User: The target is an SRPBCC family protein from Agromyces. Its site mixes many acidic side chains with aromatic rings and a few arginines, so a binder must cover nonpolar surface without stranding charges away from water.

Target: MTSDHHTAGGSRAVLVGSFELPLSRREAFRLFSARGEELWVPGWVPRFFVAGADDLEVGTVWQTSGDDGRPTTWVVLDCEAGVSARYARVAEGWTAGTVTVELADLADRCLVRVAYDLTALTTDAAADLDRFADGYADYLGEWRTTILDHLASGGAMPDPV

Starting minibinder: MSKIKKRIAEKAEELKKYGDYASRLFRFLLRRYERLKKNGASKPDLEKFERKIDKFLDSVEKR

A model of the two together, with the target as the first chain:
């Protein structure tokens, strides 16, 4: 609702939203790394090309298959453990840009801010991105709910940072 | 209700037809729907969520 982005003619969307988790930022941070997302993101299977790769080290690369079967390459661009991480995200032939996750403590919980900054590479991708922008708050709501469901079920948690 | 359930099942088979971001959101919604069913959610809660998925599918198909 609060986004004034332009995607069609301009082919770029900057989407920012936030939600809270009943965790400290140090407890929550690794949920937003490549290996941590395996715990809660459906269909997320990161493939690393270097044995023992650290998924929070700047320069680390992994690839996922998008839900439409499209190879998506990820690169860690910046990381301050427990505070923020920024990733390049390139969905082959579709979109390219960055995903940034920032965490801040709020008394007995943390605020998670998620920003997608994406450029569409085709007209069809621009339409897909427009719809993503329209539903972005709902999308982040699904992230929160999925993480909360994982916590409530006693699911495995990554180590705090 | 039955019509919405059938639509959800049909569109889950077509997941790859959607763009990258539409497909991602749908997969999240399908996961939550299946977890609600597995965890014994009440009929009203399941129906509310089914309507949420139905609205999402409407938005995808009107491009």
């Amino acid at each position: 609702m609060t986004s004034d982005h332009h995607t069609a003619g301009g082919s770029r969307a900057v989407l920012v939203g936030s939600f809270e988790l009943p965790l400290s930022r140090r407890e929550a941070f690794r949920l937003f790394s490549a290996r941590g997302e395996e715990l809660w993101v459906p269909g997320w299977v990161p493939r690393f090309f270097v044995a023992g790769a650290d998924d929070l080290e700047v320069g680390t690369v992994w690839q996922t298959s998008g839900d439409d079967g499209r190879p998506t390459t990820w690169v860690v661009l910046d990381c301050e453990a427990g505070v923020s991480a920024r990733y390049a995200r390139v969905a082959e032939g579709w979109t390219a840009g960055t995903v940034t996750v920032e965490l801040a403590d709020l008394a007995d919980r943390c605020l998670v801010r998620v920003a997608y900054d994406l450029t569409a590479l085709t007209t069809d991708a621009a339409a897909d991105l427009d719809r993503f922008a329209d539903g972005y708050a709902d999308y982040l709501g699904e992230w929160r709910t999925t993480i909360l469901d994982h916590l409530a079920s006693g699911g495995a948690m990554p180590d705090p940072v | 209700m039955s019509k919405i359930k059938k639509r959800i099942a049909e569109k889950a088979e077509e997941l790859k037809k959607y763009g990258d971001y539409a497909s991602r959101l749908f997969r999240f919604l399908l996961r939550r729907y299946e977890r609600l069913k597995k965890n014994g959610a009440s009929k009203p809660d399941l129906e509310k969520f089914e309507r949420k998925i139905d609205k999402f599918l409407d938005s995808v198909e009107k491009r």

How do they meet?

Reply: Mainly through the binder's second helix. All structures and outcomes here are computed predictions, and none comes from an experiment. Each mutant is compared with the parent, the best design up to that point.

User: What happens with L15F/F28M/R35H?

Reply: Binder L15, in a loop, has no stable contact. On the second helix, F28 nestles among target W40, V41, P42, Y139, E142, W143 and T146, while R35 hydrogen-bonds to the target's D149 backbone. The mutant is inferior by the score and has no reliable pose. Losing the phenyl ring may matter, but no replacement is isolated.

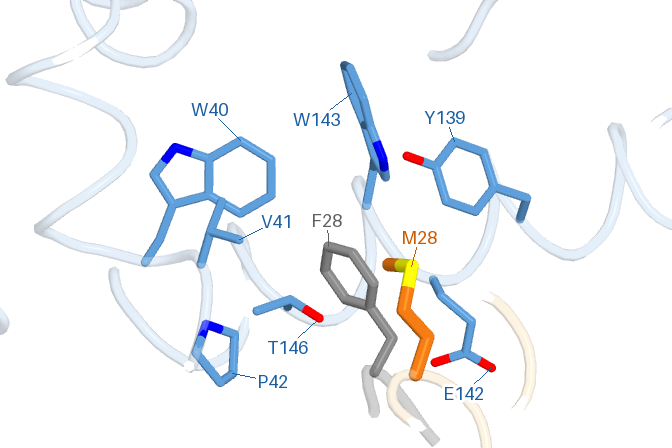
F28M, with the old side chain gray, the new one orange, and target residues including W40, Y139 and W143 blue. Each close-up shows one of several predicted models, with close polar atoms joined by dashes; some don't hold up in repeat predictions, and the text doesn't count them.

User: And D20K?

Reply: Binder D20 begins the second helix, forming a salt bridge with target R89 and backbone hydrogen bonds to target D68 and D128. This replacement is expected to reduce affinity. The binder's placement becomes uncertain, perhaps because lysine turns attraction to R89 into repulsion.

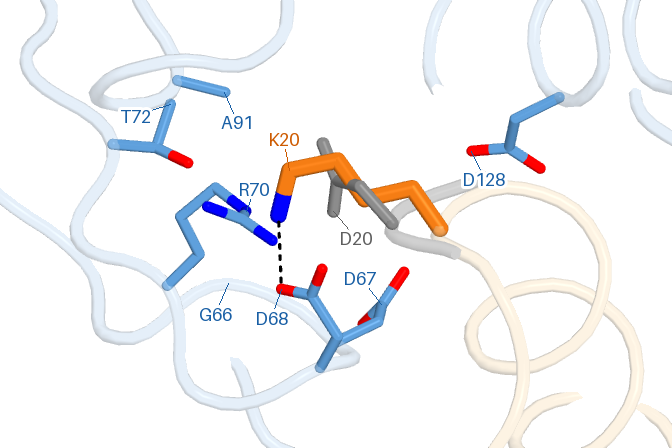
D20K among target D67, D68, R70 and D128.

User: What about R27K/L29K/K52V?

Reply: Binder R27 touches target P42 and pairs with D67, L29 rests against target E142, and K52, on the third helix, grazes target D138 and E142. By the model, this mutant is more likely to bind, and it becomes the parent. K27 keeps the salt bridge, V52 makes no lasting contact, and K29 pairs with both D138 and E142. Binder Y21 also shifts from target R89 and T95 toward R131 and G135. A cation between two acids plausibly helps, though the credit cannot be divided.

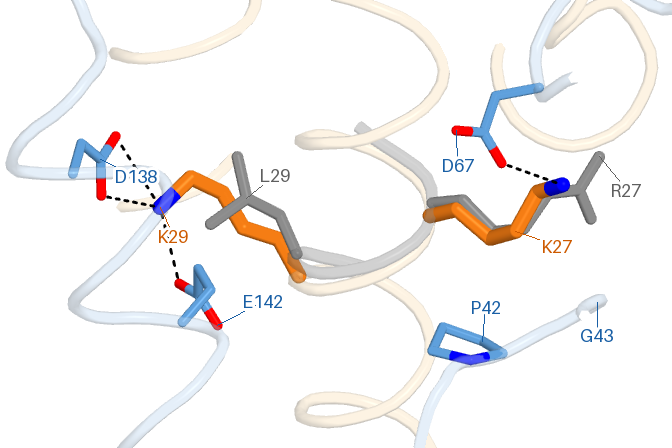
R27K/L29K with target P42, D67, D138 and E142.

User: How does F28Y fare?

Reply: Binder F28 lies against target W40, V41, P42, E142, W143 and T146. The model makes the tyrosine mutant less likely to bind. Y28 touches P42, Y139 and E142 but loses both tryptophans, suggesting that its hydroxyl fits poorly in this largely nonpolar pocket.

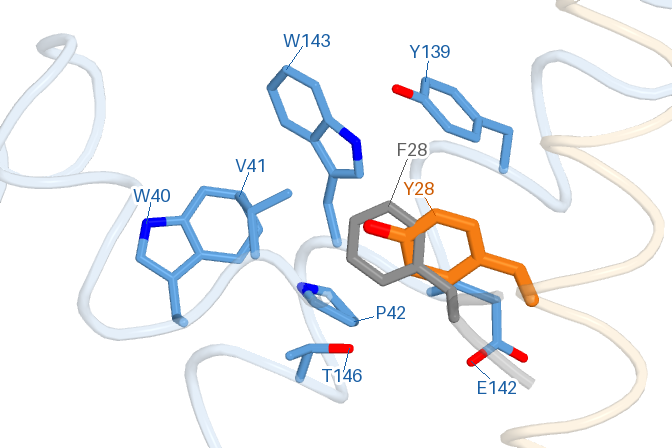
F28Y with target W40, P42, Y139 and W143.

User: What does K29I do?

Reply: Binder K29 forms salt bridges with target D138 and E142. Isoleucine is expected to reduce affinity sharply, and no dependable pose emerges. Lost charge probably contributes, but the starting design docks with leucine here, so isoleucine's β-branched shape, less suited to a helix, may add to the cost.

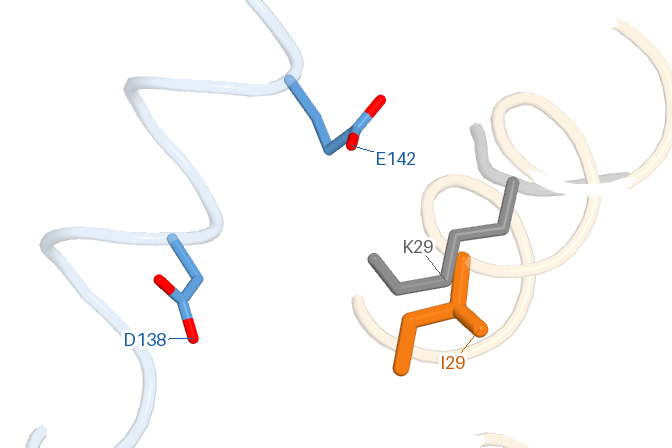
K29I beside target D138 and E142.

User: And Y18H?

Reply: Binder Y18, in the loop before the second helix, only brushes target R131. By the score, the mutant is inferior. H18 gains a backbone hydrogen bond to R131, so the contacts do not explain the decline.

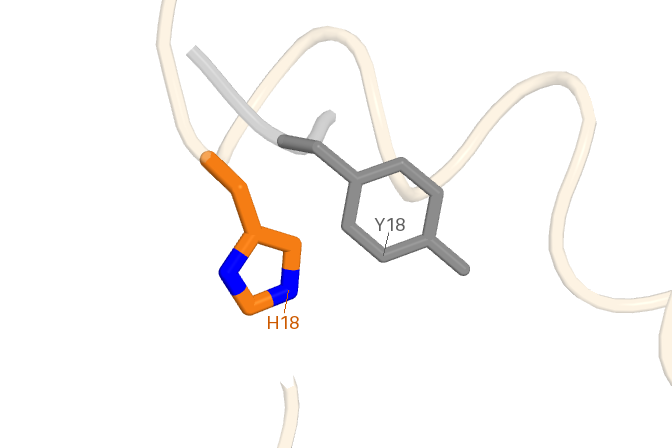
Y18H, with no target residue near enough to draw.

User: What comes of S23K/L25V/K29H?

Reply: Binder S23 touches target D67, while L25 lies against target D138 and E142, the acids that binder K29 pairs with. The mutant is far less likely to bind, by the model, and cannot be placed with confidence. Mostly neutral histidine probably weakens the salt bridges, and valine may unsettle the helix, but their effects are not separated from that of S23K.

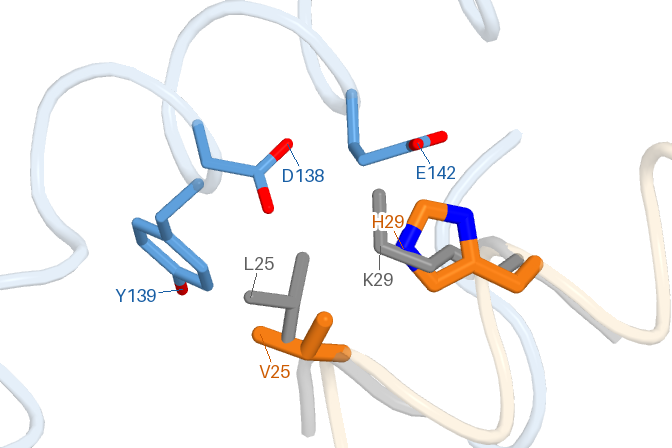
L25V/K29H, laid onto the parent's pose, near target D138, Y139 and E142.

User: How about G19M/D20N/L25F?

Reply: Binder G19, in the loop, skims target D68 and D128, D20 pairs with target R89, and L25 contacts target D138 and E142. The combination is far inferior by the score, with no trustworthy pose. Lost glycine flexibility, a neutralized aspartate and a bulkier ring are all possible causes.

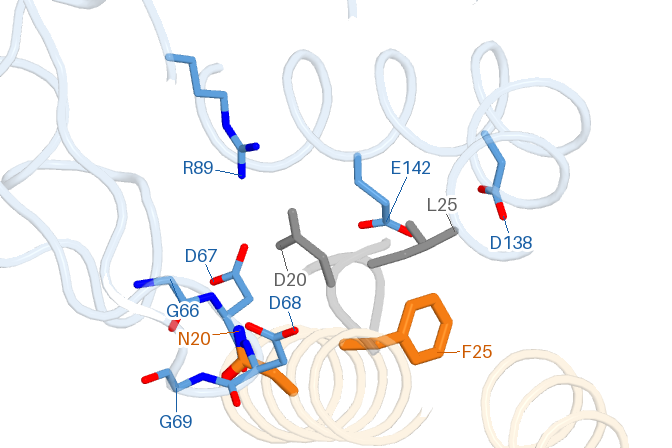
D20N/L25F, overlaid on the parent's pose, with target D68, R89, D138 and E142.

User: And R24Q/R35P/R63A?

Reply: Binder R24 pairs with target D67 and leans on Y139, R35 now just reaches target D149 and S153, and terminal R63 touches target R131. These replacements are expected to reduce affinity. Q24 hydrogen-bonds to Y139 and, through its backbone, to D67. A63 still touches R131, while P35 has no regular partner. The lost salt bridge or proline's disruption of the helix could be responsible.

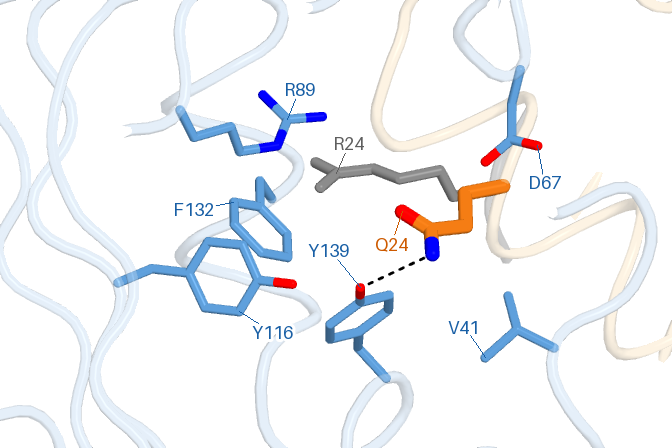
R24Q among target D67, R89, F132 and Y139.

User: What is the effect of L25M?

Reply: Binder L25 sits against target D138 and E142. Methionine is expected to enhance affinity and is carried forward. M25 keeps both contacts and adds target Y139, while binder A22 regains a backbone hydrogen bond to target D128. The longer, flexible side chain may fit more comfortably against the aromatic ring.

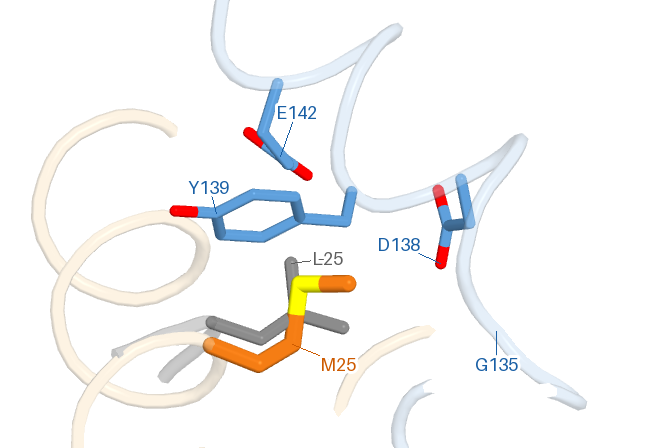
L25M with target G135, D138, Y139 and E142.

User: What about R32N?

Reply: Binder R32, on the second helix, pairs with target E142 and touches T145. The mutant is less likely to bind, by the model. N32 still touches T145 and hydrogen-bonds to target E142 and T146, while binder M25 loses target D138. Neutral hydrogen bonds seem a poor exchange for a charge pair on this acidic helix.

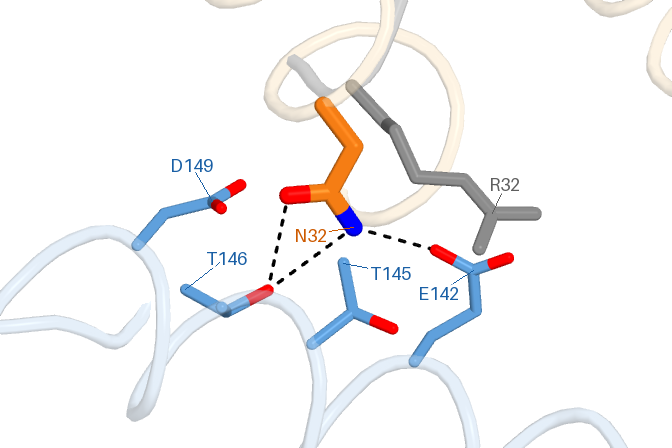
R32N near target E142, T145, T146 and D149.

User: And K16H/K29L/R32N?

Reply: Binder K16, in the loop, touches target D68. K29 pairs with target D138 and E142, and R32 with E142. The score rates this mutant far inferior. H16 only grazes target D67 and D68, L29 rests on E142, and N32 hydrogen-bonds to E142 and T146. The drop exceeds that of R32N alone, plausibly because E142 now loses both cationic partners.

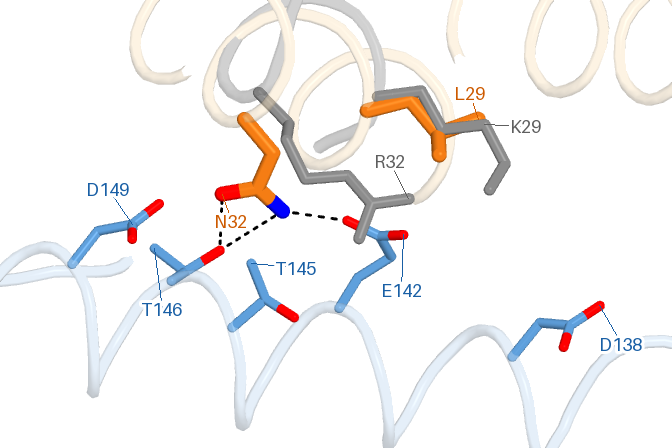
K29L/R32N with target D138, E142 and T146.

User: How does K11A/K16H/V52K compare?

Reply: Binder K11 and V52, on the first and third helices, have no persistent target contacts, and K16 touches target D68. This mutant is superior by the score and becomes the parent. A11 and K52 stay off the interface, and H16 scarcely reaches D68. Elsewhere, binder D20 gains contact with target W94, and binder S23 hydrogen-bonds to the D68 backbone. The start of the second helix may settle better, but the replaced residues' own contacts offer no explanation.

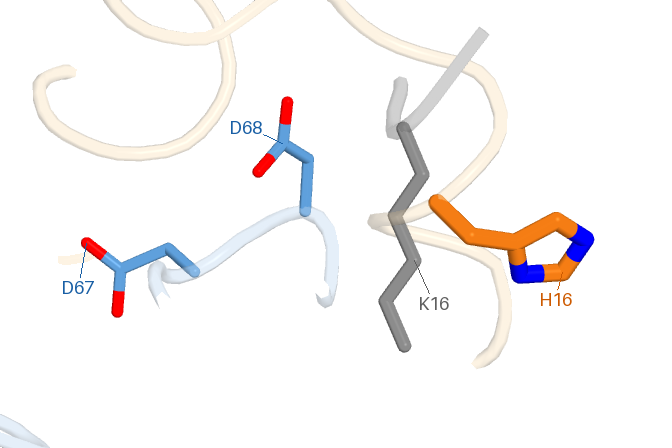
K16H beside target D67 and D68.

User: What happens with A9E/R24Q/R31H?

Reply: Binder A9, on the first helix, is off the interface, and R24 hydrogen-bonds to target Y139. Binder R31 touches target P42, hydrogen-bonds to T146 and pairs with D149. Binding is less likely, by the model. E9 finds no partner, Q24 hardly meets Y139, and H31 keeps only P42. The shorter side chains at 24 and 31 probably cannot maintain the arginines' polar contacts.

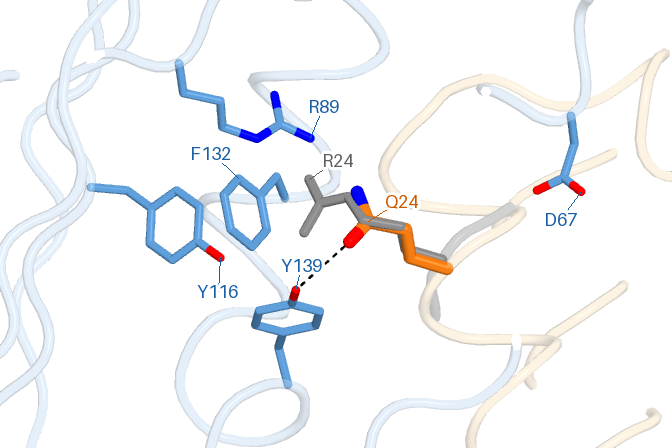
R24Q with target D67, R89, Y116 and Y139.

User: And M25L/K27A/R31K?

Reply: Binder M25 contacts target D138, Y139 and E142, K27 pairs with target D67, and R31 engages target P42, T146 and D149. A large reduction in affinity is expected. L25 keeps the same neighbours, so reaching Y139 is not unique to methionine. A27 touches P42, and K31 touches P42 and T146. Losing the salt bridges to D67 and D149 likely compounds the reversal of L25M.

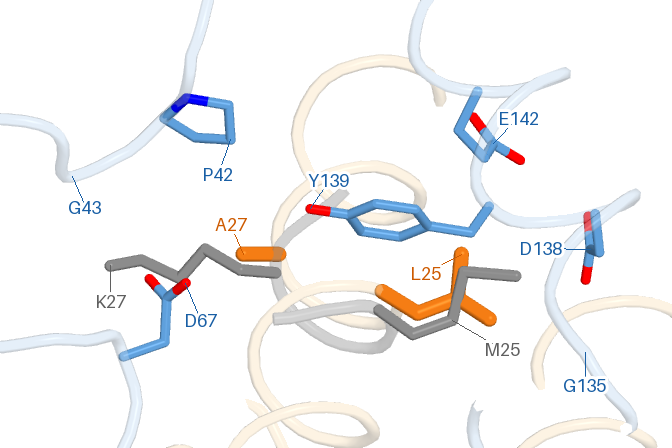
M25L/K27A with target P42, D67, Y139 and E142.

User: What does E13K do?

Reply: Binder E13, on the first helix, makes no sustained target contact. The mutant is about level by the score, so the parent stays. K13 has no partner either, suggesting that positive charge away from the interface adds little.

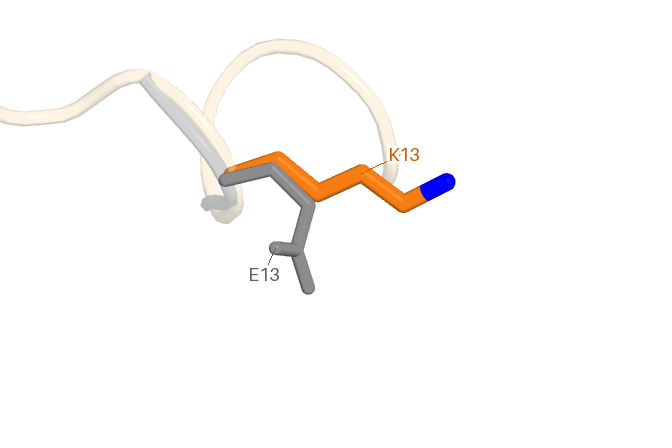
E13K, with no target residue within drawing distance.

User: How about S23T/R24A/R32H?

Reply: Binder S23 hydrogen-bonds to the target's D68 backbone, R24 to target Y139, and R32 pairs with target E142. By the model, this mutant is much less likely to bind. T23 merely brushes target D67, A24 hardly reaches Y139, and H32 rests on target T145. Polar links disappear all along the helix, which probably explains the size of the drop.

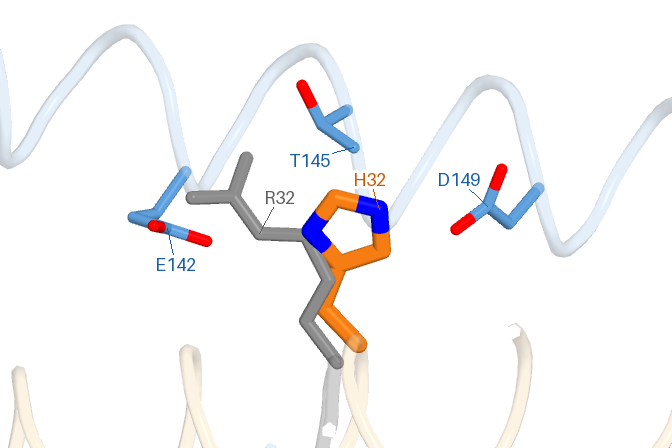
R32H near target E142, T145 and D149.

User: And G19N/F28W/R31F?

Reply: Binder G19 lightly touches target D68, W94 and D128, F28 fills the pocket by target W40 and W143, and R31 bonds to target T146 and D149. The result is far inferior by the score. N19 lies against W94 and D128, W28 stays in the pocket but loses target Y139, and F31 touches target P42 and T146 without arginine's polar bonds. Binder A22 also loses its hydrogen bond to D128. Added bulk may shift the helix, on top of the lost salt bridge.

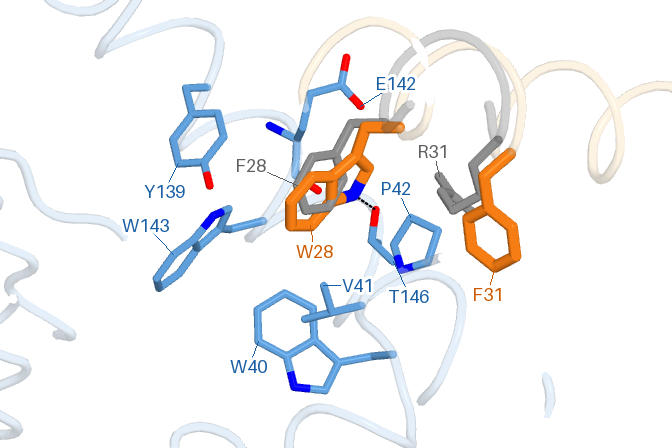
F28W/R31F among target W40, P42, W143 and T146.

User: What about D20G/F28L/V60L?

Reply: Binder D20 pairs with target R89 and touches W94, F28 occupies the aromatic pocket, and V60, on the third helix, contacts target R131. Together these replacements are expected to reduce affinity greatly, and no convincing pose remains. Two anchors are probably weakened at once, though each replacement's share is unknown.

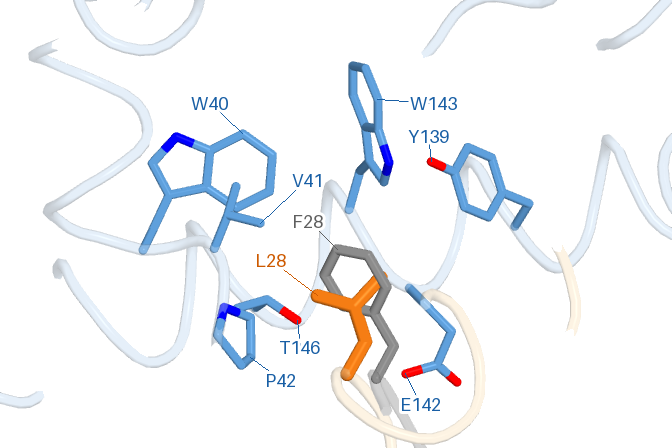
F28L with target W40, P42, Y139 and W143.

User: Which design is best overall, and what does this target want?

Reply: The best carries K11A/K16H/L25M/R27K/L29K, with position 52 back to its original lysine. By the model, it is far more likely to bind than the start, and its interface is predicted with confidence.

Final design: MSKIKKRIAEAAEELHKYGDYASRMFKFKLRRYERLKKNGASKPDLEKFERKIDKFLDSVEKR

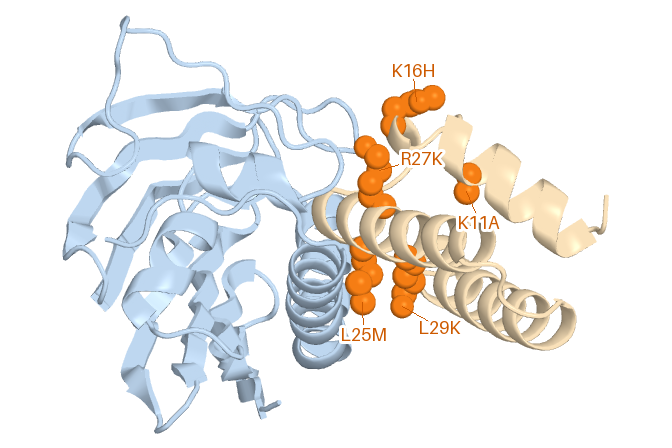
The final complex, with the target pale blue, the binder pale orange, and side chains that differ from the start as orange spheres.

The predictions favor a helix with a nonpolar centre and well-placed charges around it. At binder position 28 they favor phenylalanine, in the pocket lined by target W40, P42, Y139 and W143. Tyrosine does worse alone, while methionine, leucine and tryptophan appear only in losing combinations. At position 25, methionine is preferred to leucine.

Around that centre, they favor long cationic side chains. The clearest cases are binder K29 and R32, both facing target E142. Support for K27 by target D67, R31 by target T146 and D149, and R24 by target Y139 comes only from combined replacements. Position 20 differs, preferring aspartate to lysine beside target R89, where the backbone of binder residues 20 to 22 hydrogen-bonds to target D128.

The predictions argue against reshaping the ring at 28, reversing the charge at 20, or trading the interface cations for neutral residues. Extra positive charge appears useful only where it can reach a target acid.